Engineer: A leucine on a helix near the target's N-terminus is the landmark of this site. The target is a putative pterin-4-alpha-carbinolamine dehydratase from Alphaproteobacteria, possibly just one domain of it, and the binder is a nanobody.

The target sequence is: MPDIAAAMLQGWSAQTGPREALSKTFTFASFADAIQWMVQIAAEADRLDHHPEWFNVYDRVEVCLTTHDAGGVTTLDLALARFMDAAFSK

The starting nanobody is: QVQLVESGGGLVQAGDSLRLSCAASGLTLSNRDVGWFRQAPGREREFVASIDWSTGTTYGTDSVKGRFAISRDNAKNTMYLQMNSLKPEDTAVYYCAAVDIYEVNGGDLYWGQGTQVTVSS

Predicted structure:
């Protein structure tokens, strides 16, 4: 299991449910901004062949990152988390 | 060479306050994500609080919400954790941490040596 401390400094939370996961909620100025951000993430997710579990309502996107085959959090989850944070700061 | 040095820990009574300091050398805290973790005996290290360098947004775990406040003095390259209304459950070694860079392959993560906080009832 990779070290998740850096992600936690950026507001990601460790979840202990049936599978270890990282979760974070992103809040945007508008629905359109949330969707635009999700589109950016989708392109990177396809490039990594690794996709988030997420839920969007209006200006919020609730994200859950985990790797099914590994039964928990992997470096792919951390890579996607870093991309999500970087895209959000723009 | 990067060093993070915690200070301000000690033995206090329930209800007391303490302020922890984390002084950095070899890196600048004002442009890095920085925060505090703690580890109680027999438990895993847990996240306490952090501050995002770019937005100044603070994050904090639920068990310390409303009691602990993280802050930063950029002129002194020092981060603080103000701990109020301390409880015996807050007894732990407190570690400061900083991420040097946030990259796809992971940035350098730096840890202090820790400072002991003991809260007696």
């Amino acid at each position: 299991m990779p070290d998740i401390a850096a992600a936690m400094l950026q507001g990601w939370s460790a979840q202990t449910g049936p599978r270890e996961a990282l979760s974070k909620t992103f809040t945007f100025a508008s629905f359109a901004d949330a969707i635009q951000w999700m589109v950016q993430i989708a392109a990177e997710a396809d490039r990594l062949d690794h996709h988030p579990e997420w839920f969007n309502v209006y200006d919020r996107v609730e994200v859950c990152l985990t790797t099914h085959d590994a039964g928990g959090v992997t470096t792919l989850d951390l890579a996607l988390a870093r991309f999500m944070d970087a895209a959000f700061s723009k | 060479q990067v060093q993070l040095v915690e200070s301000g820990g000690g033995l206090v009574q329930a209800g007391d306050s303490l302020r922890l300091s984390c002084a950095a050398s070899g890196l600048t805290l004002s442009n890095r994500d920085v925060g505090w973790f703690r580890q109680a005996p027999g438990r895993e290290r847990e996240f306490v609080a952090s501050i995002d360098w770019s937005t100044g947004t603070t994050y904090g775990t639920d068990s310390v919400k409303g009691r602990f406040a993280i802050s930063r003095d950029n002129a002194k390259n020092t981060m603080y954790l103000q701990m109020n209304s301390l409880k015996p459950e807050d007894t732990a070694v407190y570690y400061c941490a900083a991420v040097d860079i946030y990259e796809v392959n992971g940035g350098d993560l730096y840890w202090g040596q820790g400072t002991q906080v003991t809260v007696s009832s």

What holds that leucine at the outset?

Analyst: Every structure and outcome here is computed, so each verdict on binding is a prediction. Numbering is sequential along each chain, with no antibody scheme. The leucine is the target's L9, and the binder's F37, F47 and S50 lie against it. The target's neighboring Q10 hydrogen-bonds to the binder's D33 and D52, while Y59 rests on Q10 and G11. On the same target helix, A5 meets the binder's F37 and W111, A6 meets V99, and M8 meets F47. The backbone of the binder's E103 hydrogen-bonds to R82 on another target helix.

Engineer: Does S50G, in the binder's CDR2, improve recognition of the target?

Analyst: No, predicted recognition worsens. S50 sits against the target's L9 and hydrogen-bonds to its backbone. Glycine has neither the hydroxyl nor the bulk, which may explain the loss, though the variant has no reliable modelled pose. The starting design stays.

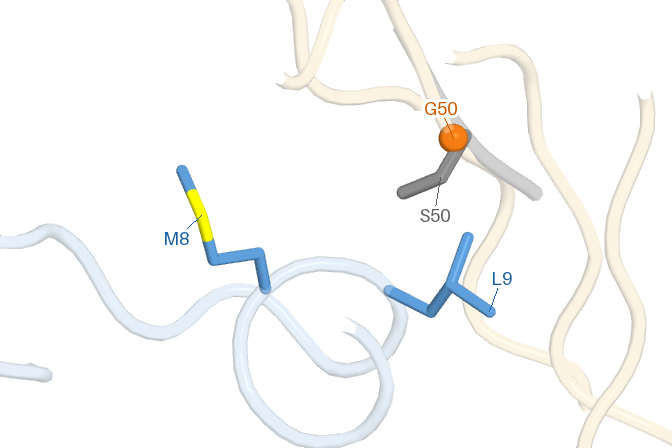
S50G is shown near the target's M8 and L9, with the old side chain gray, the new one orange and target residues blue. Here and below, any dashes link polar atoms that lie close in one sampled model; only those that persist from model to model count as bonds in the text.

Engineer: Does L109R, in CDR3, make the association less stable?

Analyst: Yes, it is predicted to become far less stable. L109 only grazes the target's D3, A5 and L9. Arginine could in principle pair with D3, but a long, charged side chain probably suits the nonpolar A5 and L9 poorly. The variant's pose is too uncertain to confirm that.

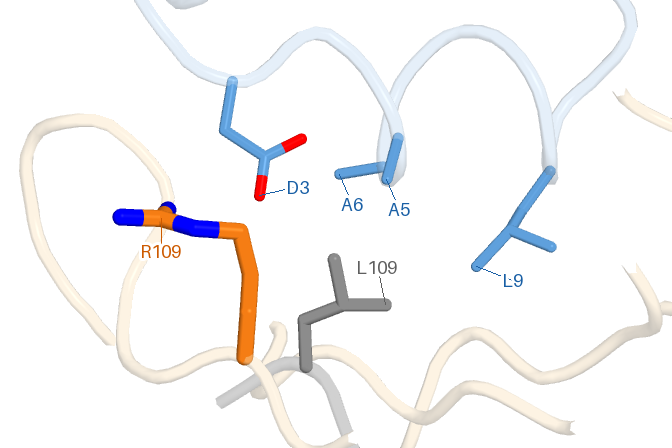
L109R is shown with the target's D3, A5, A6 and L9.

Engineer: Is Y102I, also in CDR3, expected to increase affinity?

Analyst: No, essentially no change is expected. The tyrosine just brushes the target's D85, and isoleucine makes no consistent contact, so there seems little to lose by removing the ring.

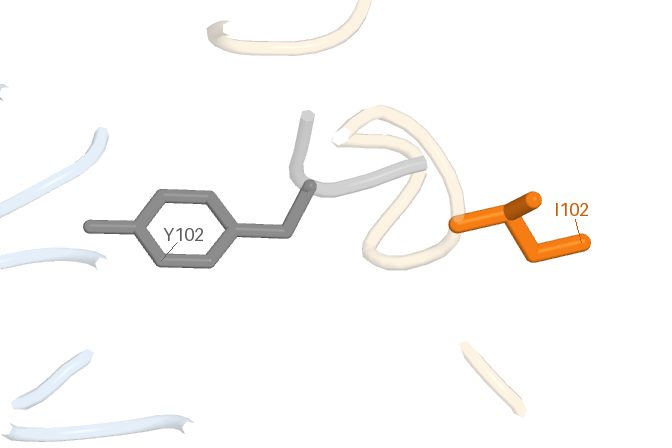
Y102I is shown with the old binder laid onto the new pose and no target residue close enough to draw.

Engineer: Tell me whether V104Q, further along that loop, improves affinity.

Analyst: No, predicted affinity is steady. Valine skims the target's R82, and the longer, polar glutamine finds no lasting partner. The binder's L109 settles against the target's A5, without evident benefit. We keep the starting design.

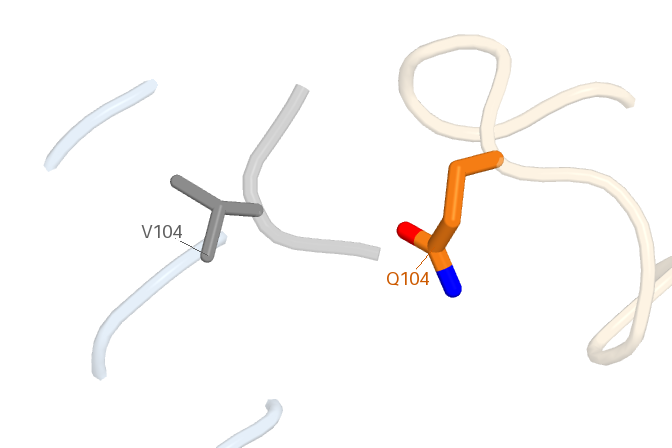
V104Q is shown with the old binder laid onto the new pose and no target residue within drawing range.

Engineer: Is D33E, in CDR1, neutral as far as binding goes?

Analyst: No, it is predicted to be detrimental. D33 lies against the target's Q10 and hydrogen-bonds to it. Glutamate keeps the charge but adds a methylene, so the extra length may be hard to accommodate. That is an inference, since the variant cannot be placed with confidence.

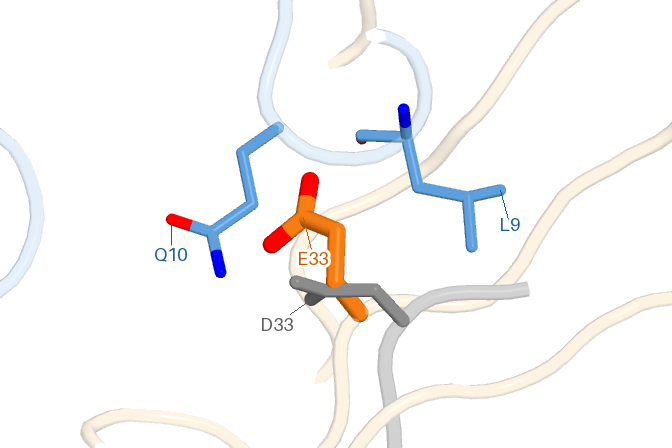
D33E is shown beside the target's L9 and Q10.

Engineer: Does A97V, at the base of CDR3, improve recognition?

Analyst: No, modelled recognition is unaffected. Alanine hardly reaches the target's L9, whereas valine packs against it, and the binder's L109 gains contact with the target's A6. The extra nonpolar contact looks suitable but brings no net gain, so the substitution is not kept.

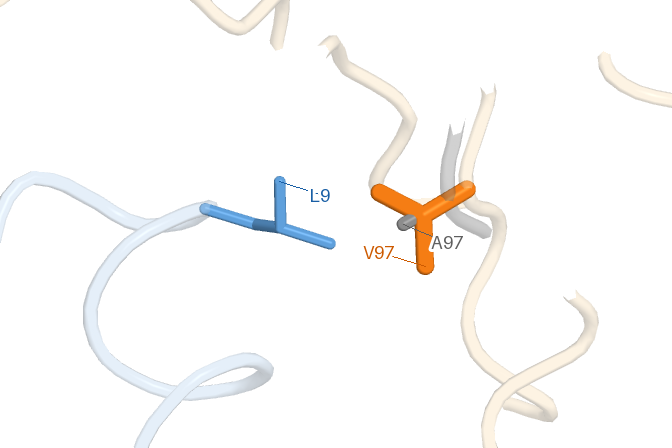
A97V is shown next to the target's L9.

Engineer: Does Y59L, in CDR2, destabilize the association?

Analyst: Yes, the complex is predicted to be less stable. The tyrosine ring lies over the target's Q10 and G11, while leucine makes only glancing contact with those two and L9. Glycine leaves its backbone exposed, and a flat ring probably covers that surface better than a shorter, branched side chain.

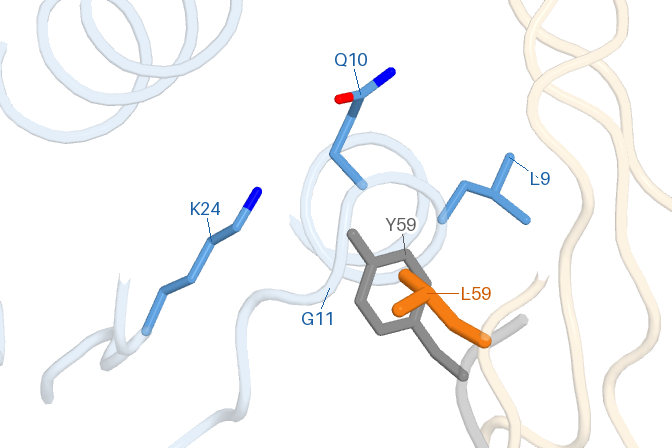
Y59L is shown with the target's L9, Q10, G11 and K24.

Engineer: Is D33S, in CDR1, expected to raise affinity?

Analyst: Yes, an increase is expected. Like aspartate, serine hydrogen-bonds to the target's Q10, but it also packs against L9 and hydrogen-bonds to that residue's backbone. The binder's Y102 now meets the target's S89 as well. A smaller, uncharged side chain plausibly fits more easily beside the leucine. This becomes the best design so far, and further substitutions are made on it.

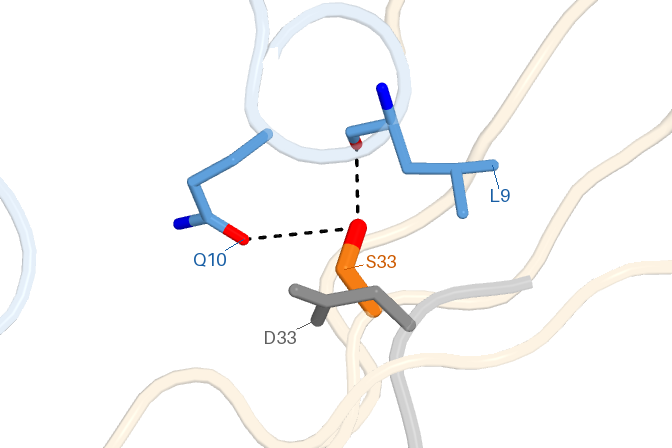
D33S is shown beside the target's L9 and Q10.

Engineer: Tell me whether S33W, at that same position, improves affinity.

Analyst: No, predicted affinity drops. Tryptophan contacts the target's L9 and Q10 but gives up serine's hydrogen bonds to them. The binder's D52 also loses its hydrogen bond to Q10, and I101, which rests on Q10 in the best design so far, comes away. As with glutamate, size is the likely problem. S33 stays.

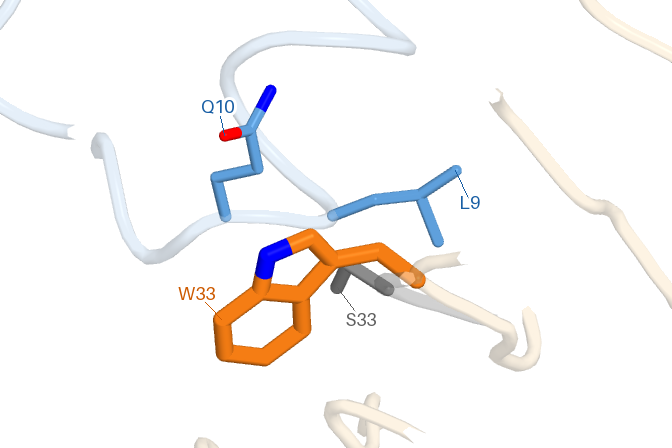
S33W is shown with the target's L9 and Q10.

Engineer: Is A97I, in CDR3, a neutral change?

Analyst: No, the prediction is that it's detrimental. Isoleucine packs against the target's L9, which alanine scarcely touches, but the binder's S33 loses its own packing there. The room around L9 may be enough for valine and too little for isoleucine, although valine is judged alongside D33 and isoleucine alongside S33.

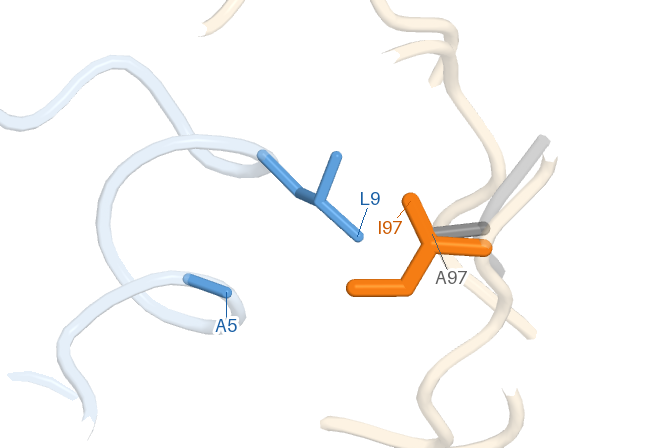
A97I is shown near the target's A5 and L9.

Engineer: Does Y102R, in CDR3, give better recognition?

Analyst: No, predicted recognition is about the same. Tyrosine's contact with the target's S89 gives way to a faint one between arginine and A86, and the binder's D52 loses its hydrogen bond to the target's Q10. Neither loss appears costly. Position 102 seems tolerant, and it stays tyrosine.

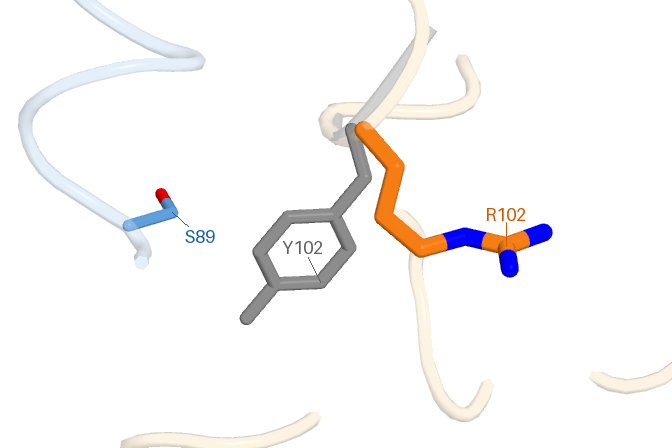
Y102R is shown with the target's S89.

Engineer: Does N105S, in the same loop, make the complex less stable?

Analyst: No, computed stability is about the same. Asparagine and serine both just skim the target's R82, so shortening this polar side chain appears to remove nothing important.

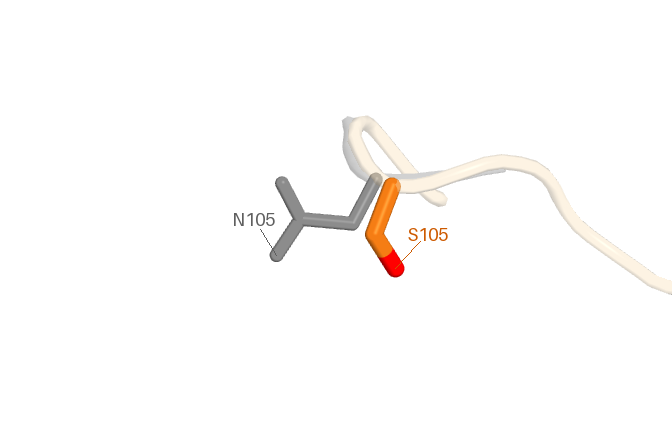
N105S is shown with no target residue near enough to draw.

Engineer: Is G35I, at the end of CDR1, expected to increase affinity?

Analyst: No, a large decrease is expected. G35 makes only slight contact with the target's L9, but its lack of a side chain may be what leaves room for the leucine. Isoleucine could fill that space or disturb the nanobody itself. No trustworthy pose emerges to tell these apart.

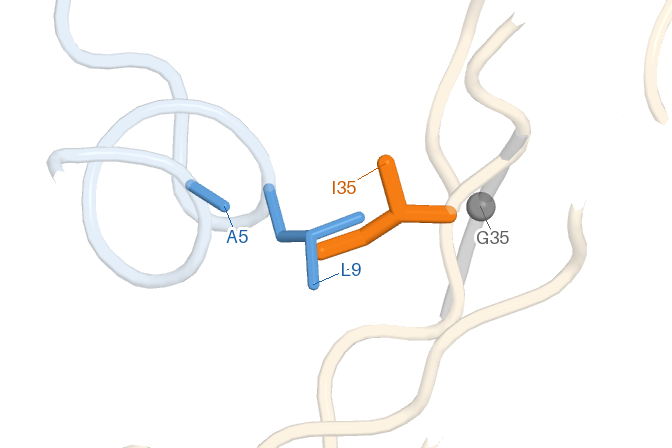
G35I is shown laid onto the earlier design's pose, with the target's A5 and L9.

Engineer: Tell me whether N105D, in CDR3, improves affinity.

Analyst: No, modelled affinity holds steady. A negative charge near the target's R82 might form a salt bridge, but aspartate merely grazes it, as asparagine does. Being near an opposite charge is apparently not enough, and N105 stays.

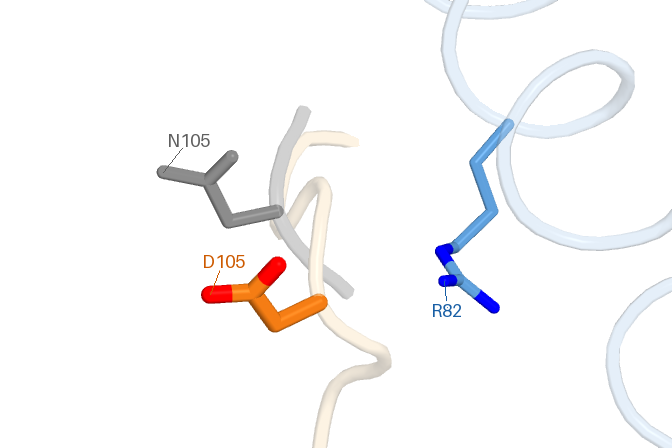
N105D is shown near the target's R82.

Engineer: Is S50D, in CDR2, neutral for binding?

Analyst: No, it is predicted to be highly detrimental, and the variant's placement is unreliable. Serine fits against the target's L9 and bonds to its backbone. Aspartate would probably bury a charge beside the leucine, and its carboxylate cannot donate a hydrogen bond. Since glycine also fares worse, the position seems to need a small hydroxyl side chain.

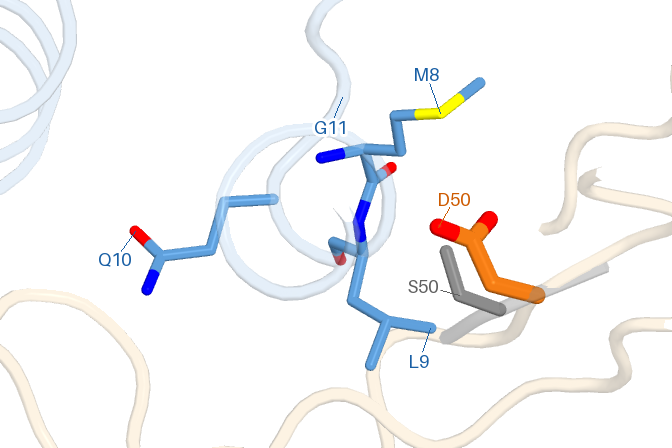
S50D is shown with the target's M8, L9, Q10 and G11.

Engineer: Does A98P, at the base of CDR3, improve recognition?

Analyst: No, predicted recognition worsens sharply, with no dependable pose. A98 has only marginal contact with the target's L9, so lost contact hardly explains it. Proline removes a backbone NH and restricts the chain, which could distort the strand leading into the loop.

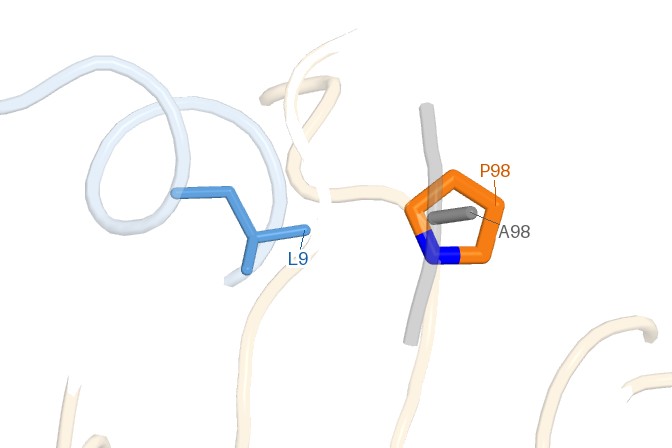
A98P is shown laid onto the earlier design's pose, with the target's L9.

Engineer: Does G35S, in CDR1, make the association less stable?

Analyst: Yes, far less stable in the prediction. Glycine lightly touches the target's L9, and the serine variant has no well-defined pose. With a small polar residue and a large nonpolar one both faring so poorly, I infer that there is little room for any side chain here. G35 stays.

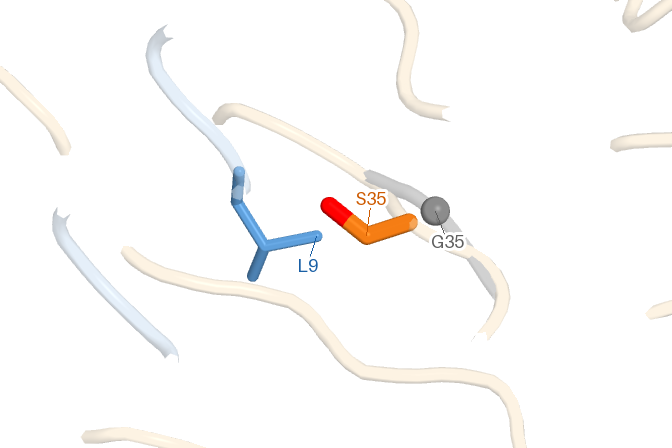
G35S is shown laid onto the earlier design's pose, beside the target's L9.

Engineer: Is Y59F, in CDR2, expected to raise affinity?

Analyst: No, little change is expected. Phenylalanine covers the target's Q10 and G11 as tyrosine does and also reaches K24, while the binder's D52 loses its hydrogen bond to Q10. Set beside the leucine variant, this suggests that the ring matters and the hydroxyl is dispensable. Y59 is retained.

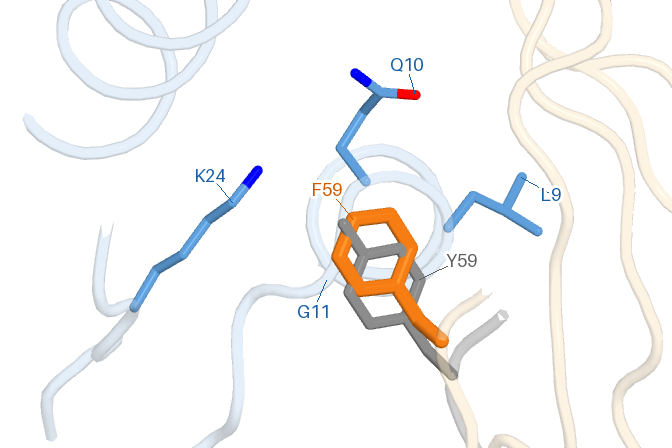
Y59F is shown with the target's L9, Q10, G11 and K24.

Engineer: Tell me whether I101N, in CDR3, improves affinity.

Analyst: Yes, predicted affinity improves. Isoleucine only rests against the target's Q10, whereas asparagine hydrogen-bonds to it, and amides make natural partners. The binder's D100 backbone also bonds to Q10, V99 packs against Q10, and A97 closes on the target's L9. In exchange, the binder's S33 and D52 lose their hydrogen bonds to Q10, and S33 loses its bond to the L9 backbone. Q10 effectively passes to CDR3, so the gain may reflect that whole rearrangement. The substitution is kept.

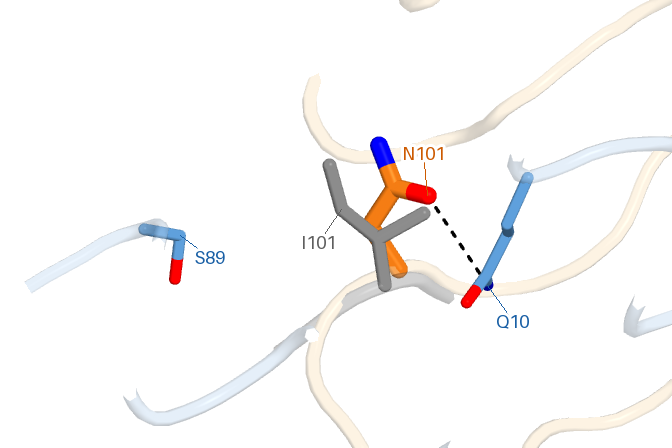
I101N is shown with the target's Q10 and S89.

Engineer: Which design is best overall?

Analyst: D33S+I101N, which is predicted to bind far better than the starting nanobody, though its modelled interface is only moderately confident.

Its sequence is: QVQLVESGGGLVQAGDSLRLSCAASGLTLSNRSVGWFRQAPGREREFVASIDWSTGTTYGTDSVKGRFAISRDNAKNTMYLQMNSLKPEDTAVYYCAAVDNYEVNGGDLYWGQGTQVTVSS

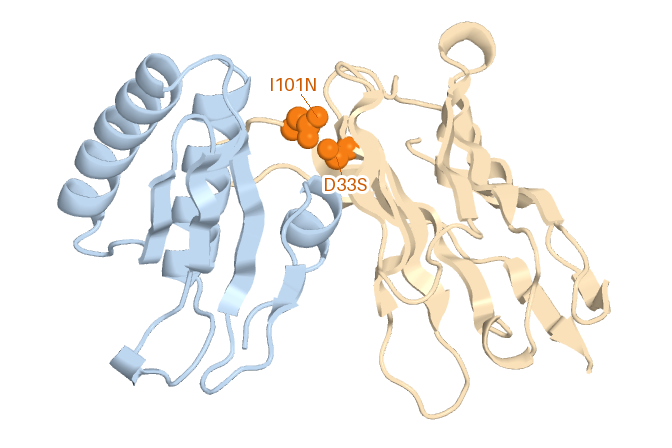
The whole final complex is shown with the target pale blue, the binder pale orange and the side chains that differ from the start as orange spheres.

Engineer: What does this target want from a binder?

Analyst: The predictions favor a snug, uncharged pocket for the target's L9. The binder lines it with aromatic F37 and F47, nonpolar A97 and V99, and small S33 and S50, with S50 bonding to the L9 backbone and glycine at 35 apparently leaving space. For the target's Q10, they favor hydrogen bonds from N101 and the D100 backbone, plus an aromatic ring at binder position 59 that also covers G11.

Around that core, the binder's W111 rests on the target's A5, and R45 forms a salt bridge with the target's D3, though no variant tests either. The binder's Y102 meets the target's A86 and S89, and V104 meets R82 and F83, but the substitutions at 102, 104 and 105 make little predicted difference.

The predictions argue against larger side chains at binder positions 33 and 35, isoleucine at 97, proline at 98, leucine at 59, arginine at 109, and glycine or aspartate at 50. Near the target's L9, they favor caution even with residues that seem hardly to touch it.